# Design review: a minibinder against an antibiotic biosynthesis monooxygenase

The target is an antibiotic biosynthesis monooxygenase from Rhizorhabdus; the sequence shown may be one domain of it. The binder is an 84-residue minibinder. Throughout this review, structures and binding outcomes alike are computed, not measured.

Target sequence: MVYVVAELSVRPGTEAEFEAVAAELMQEVRAREPEVQLYQFTKIRGRDGVYRVIERYASEAALEKHMAEPHLRAAMEKMGPLLAARPQLEKCDPVGVA

Starting binder sequence: MLSREEQVERAKKKVRRKLKEAFGGRLSEEELERKVDLLAKLGVDFKYVLIYEYDFQLILPSELARRLAEEIHEEYERNKRAAQ

The target site combined three kinds of surface. Its helices offered a greasy strip, including L63, M67 and M76, with the charged residues E64 and R73 set into it. Its strands added V4, A6, L8 and L89, along with E55 and K91. A loop running from L83 to P87 formed an edge, with R86 as its positive charge.

The starting binder met this site mainly through its helices 2 and 3. On helix 2, K35 formed a salt bridge with target E64, while L38 and L42 packed against M67. In the loop that followed, F46 lay against R73 and Y48 against P81. On helix 3, L50 covered the L83–P87 loop, D55 paired with R73, and Y54 and L58 reached the greasy strand residues. Each variant below was built on the reference, meaning the best design so far, and was compared with it.

## 1. Y48H/Q57S

Bottom line on Y48H/Q57S: improved predicted binding, by a plain margin, and the variant became the new reference. Binder residue 48 sits in the loop before helix 3, and residue 57 lies on that helix. Y48 had packed on target P81; H48 packed on G80 and P81 and added a hydrogen bond to the backbone of G80. Q57 had made a hydrogen bond to the backbone of P87 and packed on L89, and S57 kept only the packing. Elsewhere, E53 lost its packing on R86 and E70 lost its salt bridge to the same residue. The new bond from H48 may have outweighed these losses, but the two swaps were not separated.

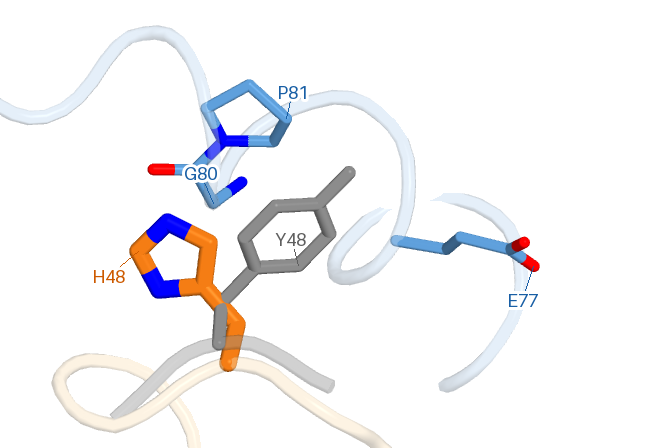
Close-up of Y48H near target residues E77, G80 and P81, with the old side chain in gray, the new one in orange and the target's residues in blue. Here and below, any dashes link polar atoms that lie close in one sampled model; the discussion ignores those that don't recur across predictions.

## 2. L42M

Under L42M, predicted affinity for the target went down sharply, so the reference stayed as it was. Residue 42 is on the binder's helix 2, where L42 packed on target M67 and R73. M42 kept M67 but lost R73, and L58 on helix 3 let go of L63. Methionine is about as greasy as leucine but longer and more flexible, so the likely problem was fit rather than polarity. The size of the drop is more than these modest contact losses readily explain.

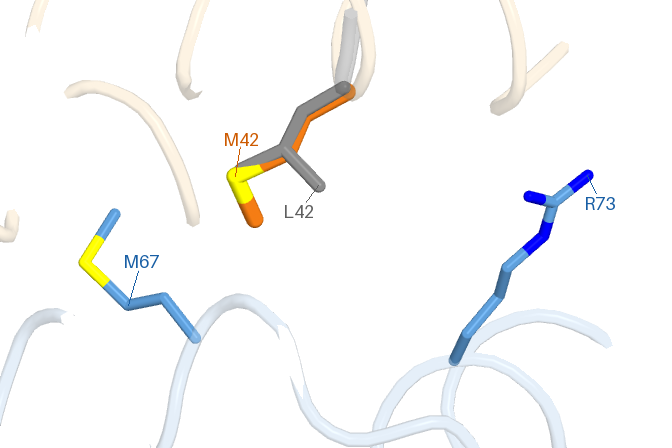
Close-up of L42M, with target residues M67 and R73.

## 3. K35R/F46R

Scored the K35R/F46R variant; verdict: detrimental to predicted binding, by a plain margin, and not carried forward. K35 is on helix 2, and its replacement R35 kept the salt bridge with target E64. F46, in the loop after helix 2, had packed on R73. R46 still did so, touched M76 as well, and gained a hydrogen bond to the backbone of M67. Against that, L42 lost its packing on R73, D55 lost its salt bridge with R73, and I59 lost E64. A second positive charge beside R73 was probably unwelcome, though the paired design leaves the blame unassigned.

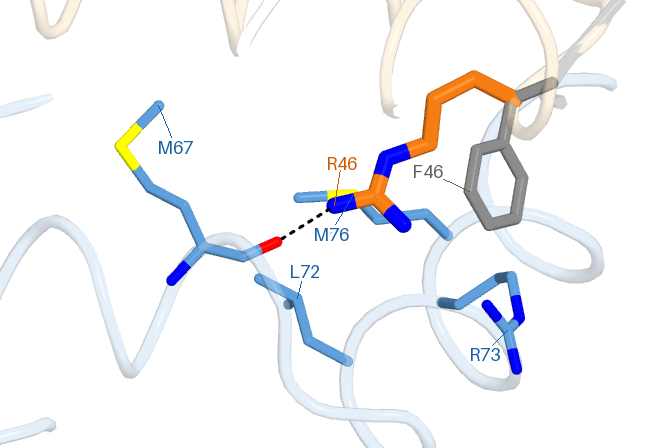
Close-up of F46R, with target residues M67, L72, R73 and M76.

## 4. L38I

Bottom line on L38I: much poorer predicted binding, and the reference was kept. Residue 38, on helix 2, packed on target E64 and M67 both before and after the swap. The changes were in its neighbors. D45 gained a salt bridge with R73 and F46 gained packing on M76, while D55 lost its own bridge to R73, L42 lost its packing there, and I59 lost E64. Leucine and isoleucine are equally greasy but differently shaped, so fit is the likeliest issue. The contacts at position 38 itself do not show why the penalty was so large.

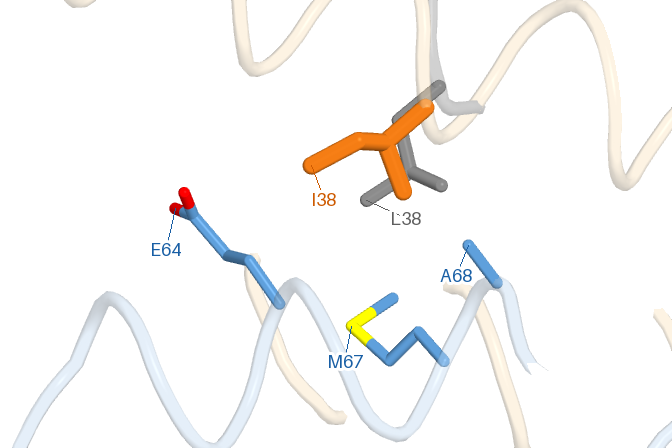
Close-up of L38I, with target residues E64, M67 and A68.

## 5. L50F/D55L

Under L50F/D55L, predicted affinity for the target went up plainly, and this variant became the reference. Both residues are on helix 3. L50 had packed on target L83, R86 and P87; F50 held all three and added A85. D55 had formed a salt bridge with R73, whereas L55 only grazed M67, L72 and M76. The charge pairing was not lost from the interface, because D45 on helix 2 now bridged R73. F46 also gained M76 and E53 gained P87, while L42 lost R73. The larger aromatic ring probably helped cover the loop, but the contribution of each swap remains unknown.

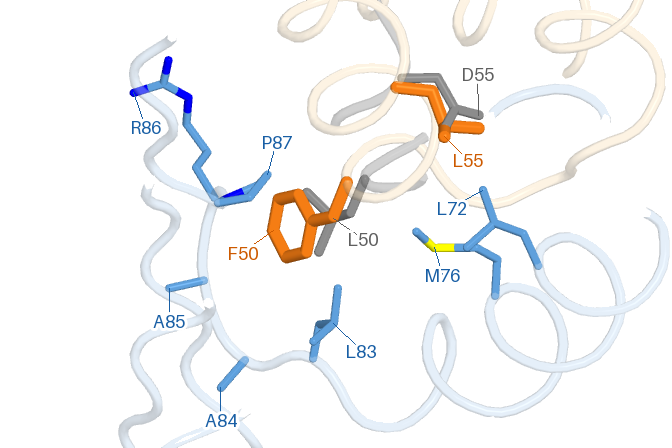
Close-up of L50F and D55L, with target residues L72, M76, L83, A84, A85, R86 and P87.

## 6. L38M

Scored the L38M variant; verdict: detrimental to predicted binding, plainly so, and the reference did not change. As with the earlier isoleucine, M38 kept its packing on target E64 and M67. The only recorded loss was elsewhere, where Y54 on helix 3 no longer packed on A6. Methionine is greasy but more flexible than leucine, so leucine's shape may simply suit this spot better. That is an inference, since the direct contacts were the same.

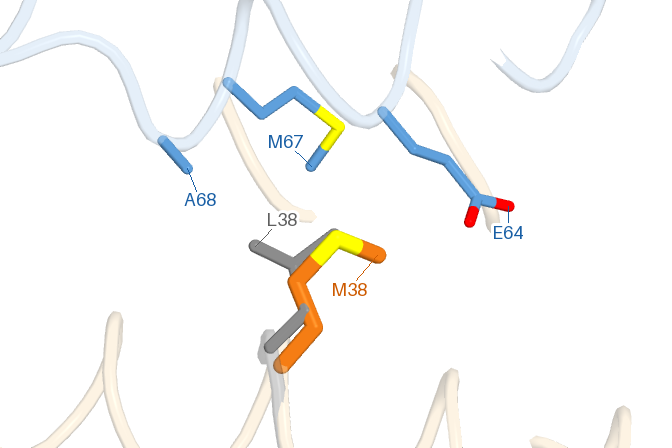
Close-up of L38M, with target residues E64, M67 and A68.

## 7. F46H

Bottom line on F46H: improved predicted binding, by a plain margin, and H46 was carried forward in the new reference. In the loop after helix 2, F46 had packed on target R73, M76 and E77. H46 kept R73 and M76 and gave up E77. Histidine is still a flat ring, but a smaller and more polar one, which may suit a spot that mixes charged and greasy neighbors. The contacts alone do not account for the gain, as the swap lost one and added none.

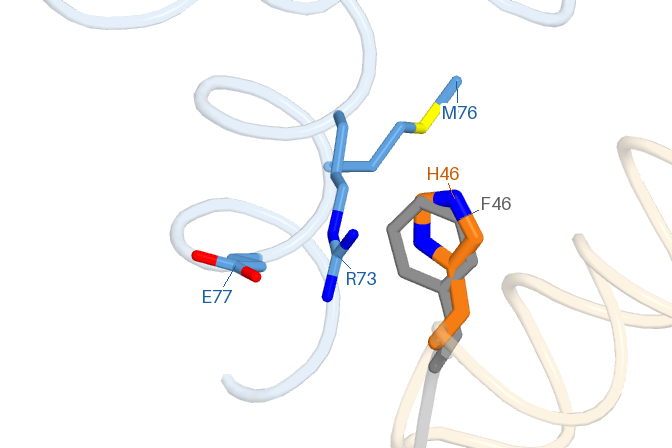
Close-up of F46H, with target residues R73, M76 and E77.

## 8. K35F/Y54M

Under K35F/Y54M, predicted affinity for the target went down by a large margin, and the reference stood. On helix 2, K35 had a salt bridge with target E64, which F35 replaced with packing alone. On helix 3, Y54 had packed on A6, L8, M76, P87 and L89 and hydrogen-bonded to E55; M54 kept only P87 and L89. E53 shifted its packing from P87 to R86, and I59 lost E64. The variant thus gave up both a charge pair and much of an aromatic anchor, and either loss could have hurt.

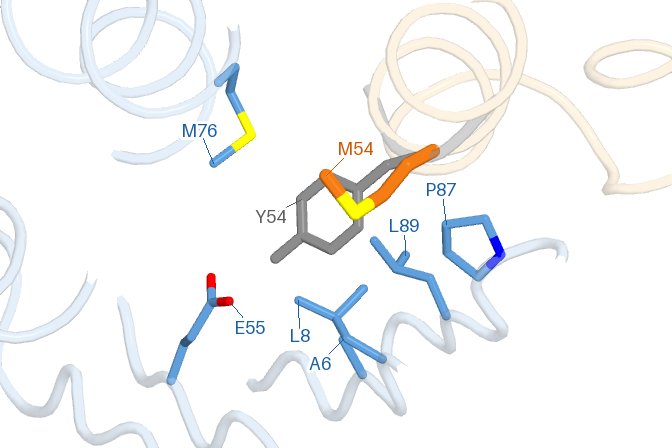
Close-up of Y54M, with target residues A6, L8, E55, M76, P87 and L89.

## 9. L42N

Scored the L42N variant; verdict: detrimental to predicted binding, by a plain margin, with no change to the reference. On helix 2, L42 had packed on target M67, and N42 made no lasting contact at all. Nearby, D45 lost both its packing and its salt bridge with R73, and H46 lost R73 too. Some contacts appeared in exchange: L38 on A68, H48 on P81 and F50 on A84. Asparagine is polar, so it was probably a poor partner for greasy M67.

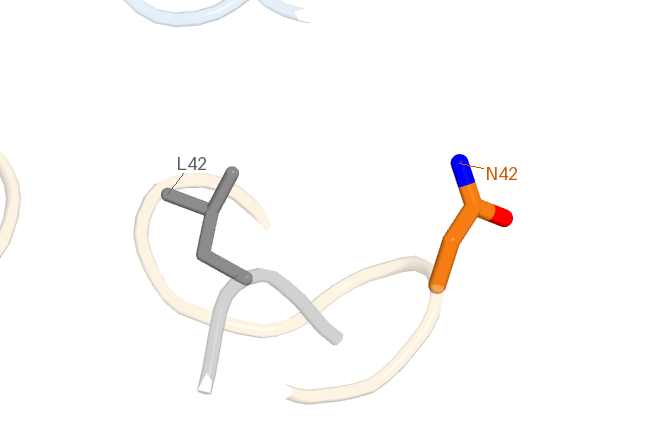
Close-up of L42N, with the old binder laid onto the new pose; no target residue is close enough to be drawn.

## 10. Y54V

Bottom line on Y54V: poorer predicted binding, by a plain margin, and Y54 stayed in the reference. This swap tested the helix 3 position by itself. Y54 touched target A6, L8, M76, P87 and L89 and hydrogen-bonded to E55, while V54 kept only P87. E53 moved its packing from P87 to R86, and the like charges of binder R66 and target R86 were no longer close. Valine is greasy but small, so it most likely left much of this pocket unfilled.

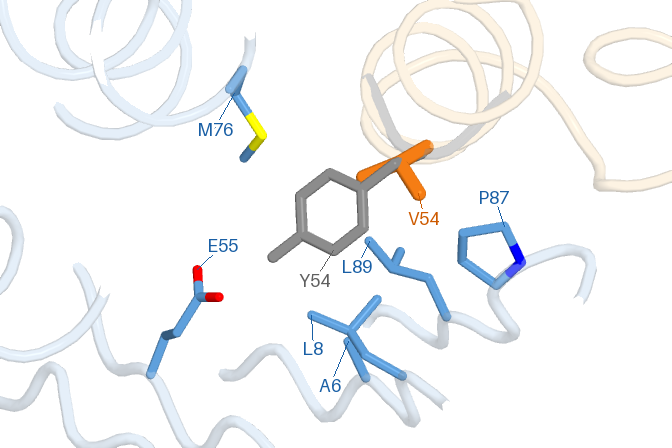
Close-up of Y54V, with target residues A6, L8, E55, M76, P87 and L89.

## 11. K35A/L58V

Under K35A/L58V, predicted affinity for the target went down by a large margin, and neither swap was kept. In the reference, K35 on helix 2 bridged target E64. L58 on helix 3 packed on V4, L63, M67 and L89, and its backbone hydrogen-bonded to K91. The variant gave no binding arrangement that could be trusted, so its new contacts cannot be read. Alanine cannot carry the charge of K35, and valine is smaller than leucine; either shortfall may have contributed.

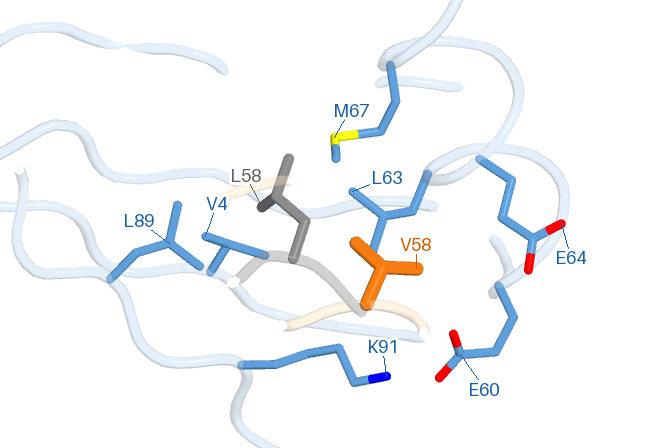
Close-up of L58V, with target residues V4, E60, L63, E64, M67, L89 and K91.

## 12. H46N/L55I

Scored the H46N/L55I variant; verdict: detrimental to predicted binding, by a plain margin, and the reference remained. In the loop, H46 had packed on target R73 and M76, and N46 merely brushed them. On helix 3, L55 had only grazed M67 and L72, whereas I55 packed on M76. L58 lost its hold on L63. Asparagine is polar but has no ring, so the weaker contact at position 46 may have cost more than I55 gained. The pairing prevents a firm assignment.

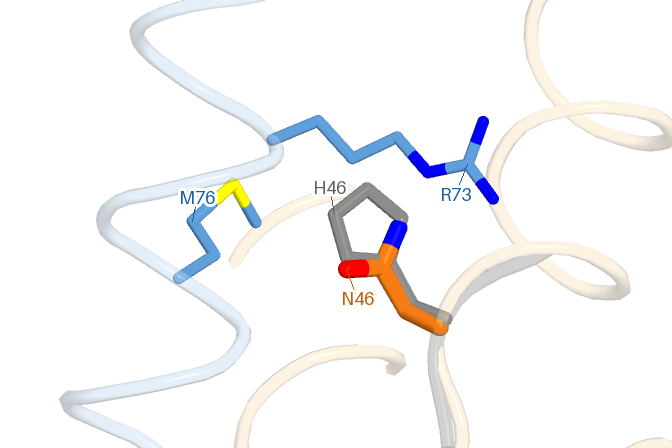
Close-up of H46N, with target residues R73 and M76.

## 13. K35L/L58A

Bottom line on K35L/L58A: much poorer predicted binding, and the reference was left alone. The same two positions had changed together before, here with leucine on helix 2 and alanine on helix 3. The reference contacts at stake were again the K35 salt bridge to target E64 and the broad greasy packing of L58. Once more the model settled on no reliable pose, so the new contacts are unknown. Leucine is greasy but uncharged and alanine is very small, so both anchors were probably weakened.

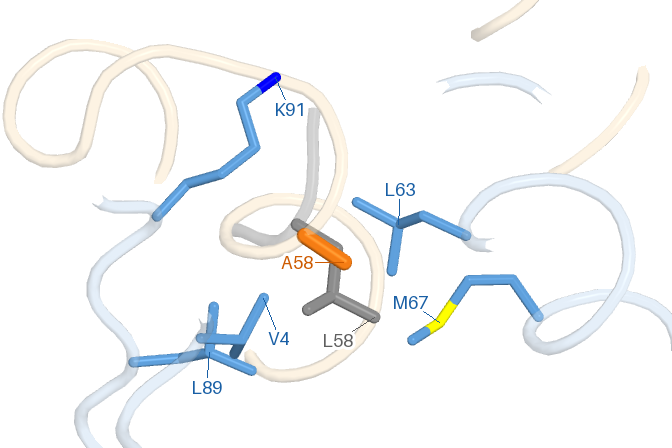
Close-up of L58A, with target residues V4, L63, M67, L89 and K91.

## 14. H48V/F50Y

Under H48V/F50Y, predicted affinity for the target went down by a large margin, and the reference held. In the loop, H48 had packed on target G80 and hydrogen-bonded to its backbone; V48 made no stable contact. At the start of helix 3, Y50 kept all of F50's packing on L83, A85, R86 and P87. Losses spread further along, with E53 leaving P87, Y54 leaving L8 and R66 leaving R86. Valine's side chain cannot hydrogen-bond, which makes H48V a plausible source of harm, but F50Y was not tested apart from it.

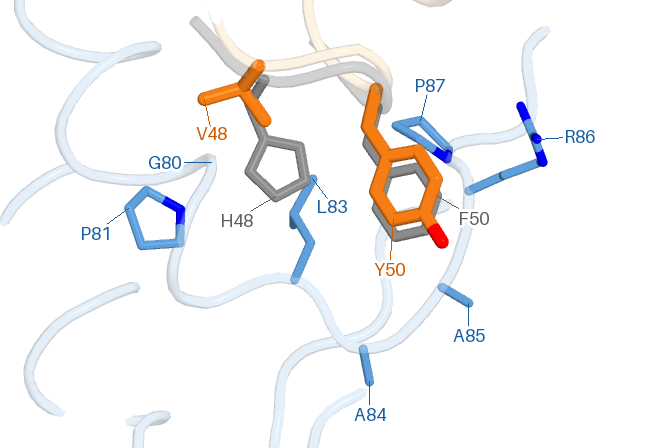
Close-up of H48V and F50Y, with target residues G80, P81, L83, A84, A85, R86 and P87.

## 15. Y76F

Scored the Y76F variant; verdict: inconsequential for predicted binding, and the reference was retained. Residue 76 is on the binder's helix 4 and had no steady contact with the target as either tyrosine or phenylalanine. The swap removed a single polar group from a side chain outside the interface, so a negligible effect is unsurprising.

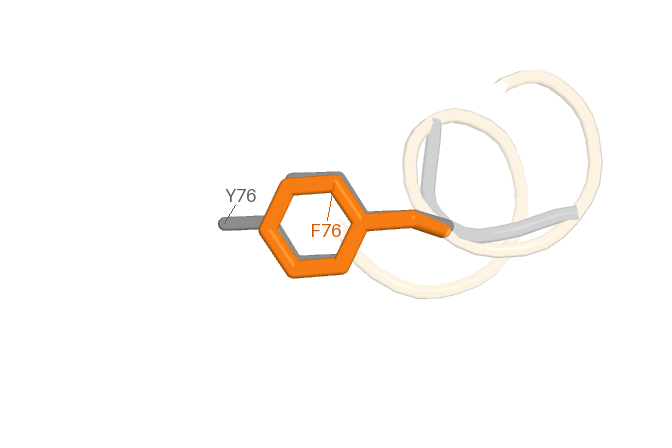
Close-up of Y76F; no target residue is close enough to be drawn.

## 16. Y52K

Bottom line on Y52K: improved predicted binding, by a plain margin, and K52 entered the reference. Residue 52 is on helix 3, but neither Y52 nor K52 made steady contact with the target, and no other contact was recorded as changing. The swap replaced an aromatic ring with a positively charged chain. The contacts offer no explanation for the gain.

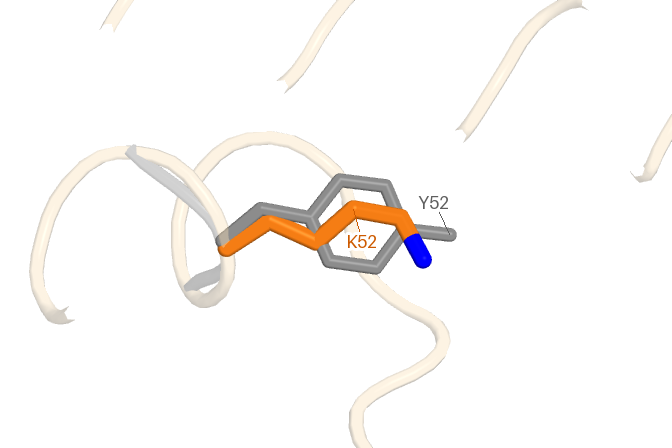
Close-up of Y52K; no target residue is close enough to be drawn.

## 17. D45E/Y54D

Under D45E/Y54D, predicted affinity for the target went down by a large margin, and the reference was unchanged. At the end of helix 2, D45 had packed on and bridged target R73; E45 barely met it, despite having the same charge. On helix 3, D54 kept P87 and L89 but lost Y54's contacts with A6, L8 and M76 and its hydrogen bond to E55. H48 also lost its bond to G80, and E53 lost P87, while L55 gained M76. A small charged side chain was probably a poor substitute for tyrosine among greasy residues, though D45E may have added to the damage.

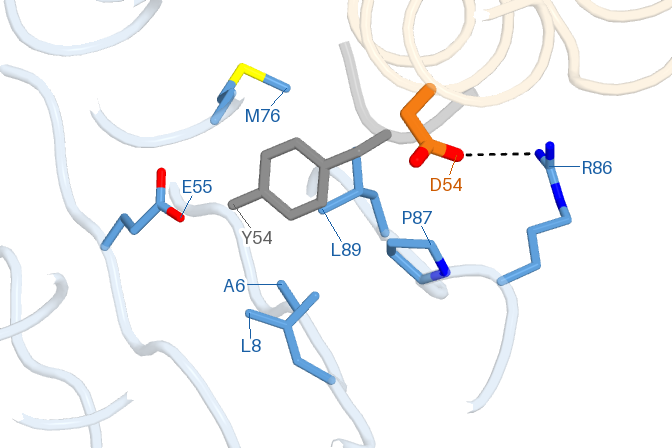
Close-up of Y54D, with target residues A6, L8, E55, M76, R86, P87 and L89.

## 18. K35F/D45Q

Scored the K35F/D45Q variant; verdict: strongly detrimental to predicted binding, and the reference was kept. Both residues are on helix 2, and each had a salt bridge, K35 with target E64 and D45 with R73. F35 made no steady contact, and Q45 still packed on R73 but could not pair with its charge. L38 lost M67 and Y54 lost A6, while H48 gained P81 and E53 traded P87 for R86. Losing two charge pairs at once is the likeliest reason, without showing which mattered more.

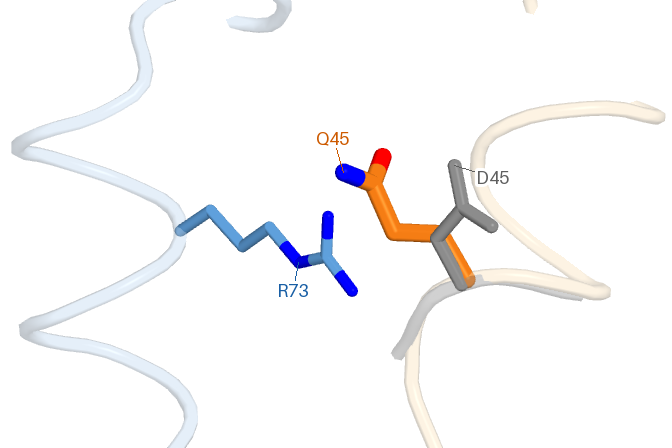
Close-up of D45Q, with target residue R73.

## 19. Y54W

Bottom line on Y54W: predicted binding essentially unaffected, so the reference was not replaced. On helix 3, W54 kept Y54's packing on target L8, M76, P87 and L89 and added M79, but lost A6 and the hydrogen bond to E55. E53 gained R86 and L55 gained M76. Tryptophan is also large and aromatic, so its extra packing may have roughly balanced what was lost.

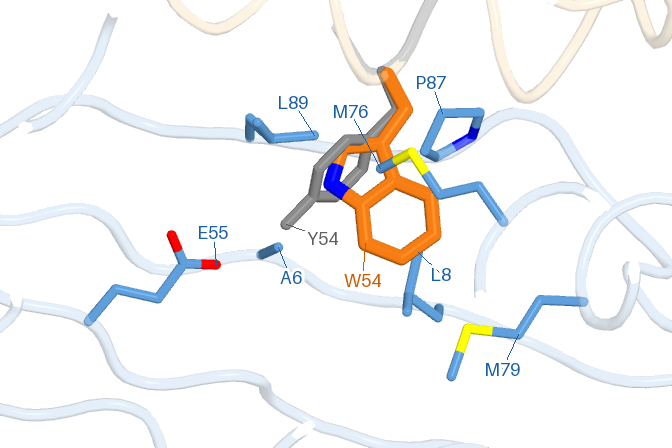
Close-up of Y54W, with target residues A6, L8, E55, M76, M79, P87 and L89.

## The resulting design

The best design overall was the Y52K variant, which carried Y48H, Q57S, L50F, D55L, F46H and Y52K together. It was predicted to bind far better than the starting binder, with a confidently modelled interface.

Final binder sequence: MLSREEQVERAKKKVRRKLKEAFGGRLSEEELERKVDLLAKLGVDHKHVFIKEYLFSLILPSELARRLAEEIHEEYERNKRAAQ

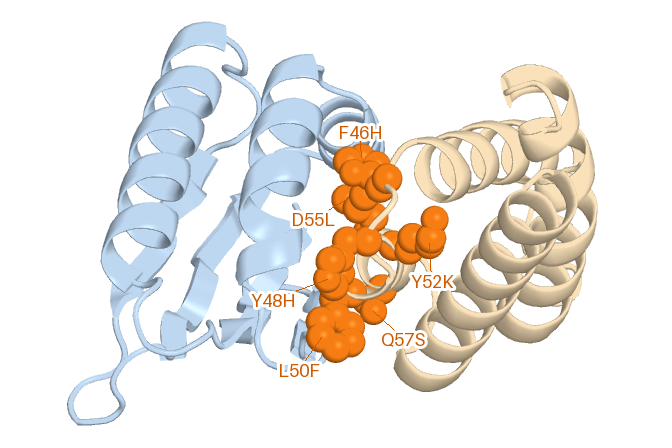
The whole final complex, with the target in pale blue, the binder in pale orange and the side chains that differ from the start as orange spheres.

## What this target wants from a binder

The predictions favor a greasy core flanked by matched charges. On helix 2, leucine is the side chain to keep at 38 and 42. Isoleucine and methionine at 38, and methionine and asparagine at 42, were all predicted to weaken binding when tried alone, even where direct contacts survived. Similar greasiness is therefore not enough, and shape seems to count.

Position 54 on helix 3 wants a large aromatic. Tyrosine and tryptophan came out level, while valine alone was worse; methionine and aspartate also fared badly, though each came with another swap. L58 is best left in place, since both smaller replacements accompanied large predicted losses, but K35 changed each time as well.

For charge, the predictions favor a positive residue at 35 facing target E64 and an aspartate at 45 facing R73. Uncharged replacements at 35 always appeared in much weaker variants, and so did glutamate and glutamine at 45, but none of these was tested alone. An added positive charge at 46, beside R73, is a doubtful choice. Histidine there was the one isolated gain at an interface position, while arginine and asparagine appeared only in weaker pairs.

Along the loop edge, histidine at 48 can bond to the backbone of G80, and phenylalanine at 50 covers L83 to P87. Both arrived in improved pairs, so their separate value is unproven. Finally, Y52K is a reminder that a swap away from the interface can be predicted to help for reasons its contacts do not reveal.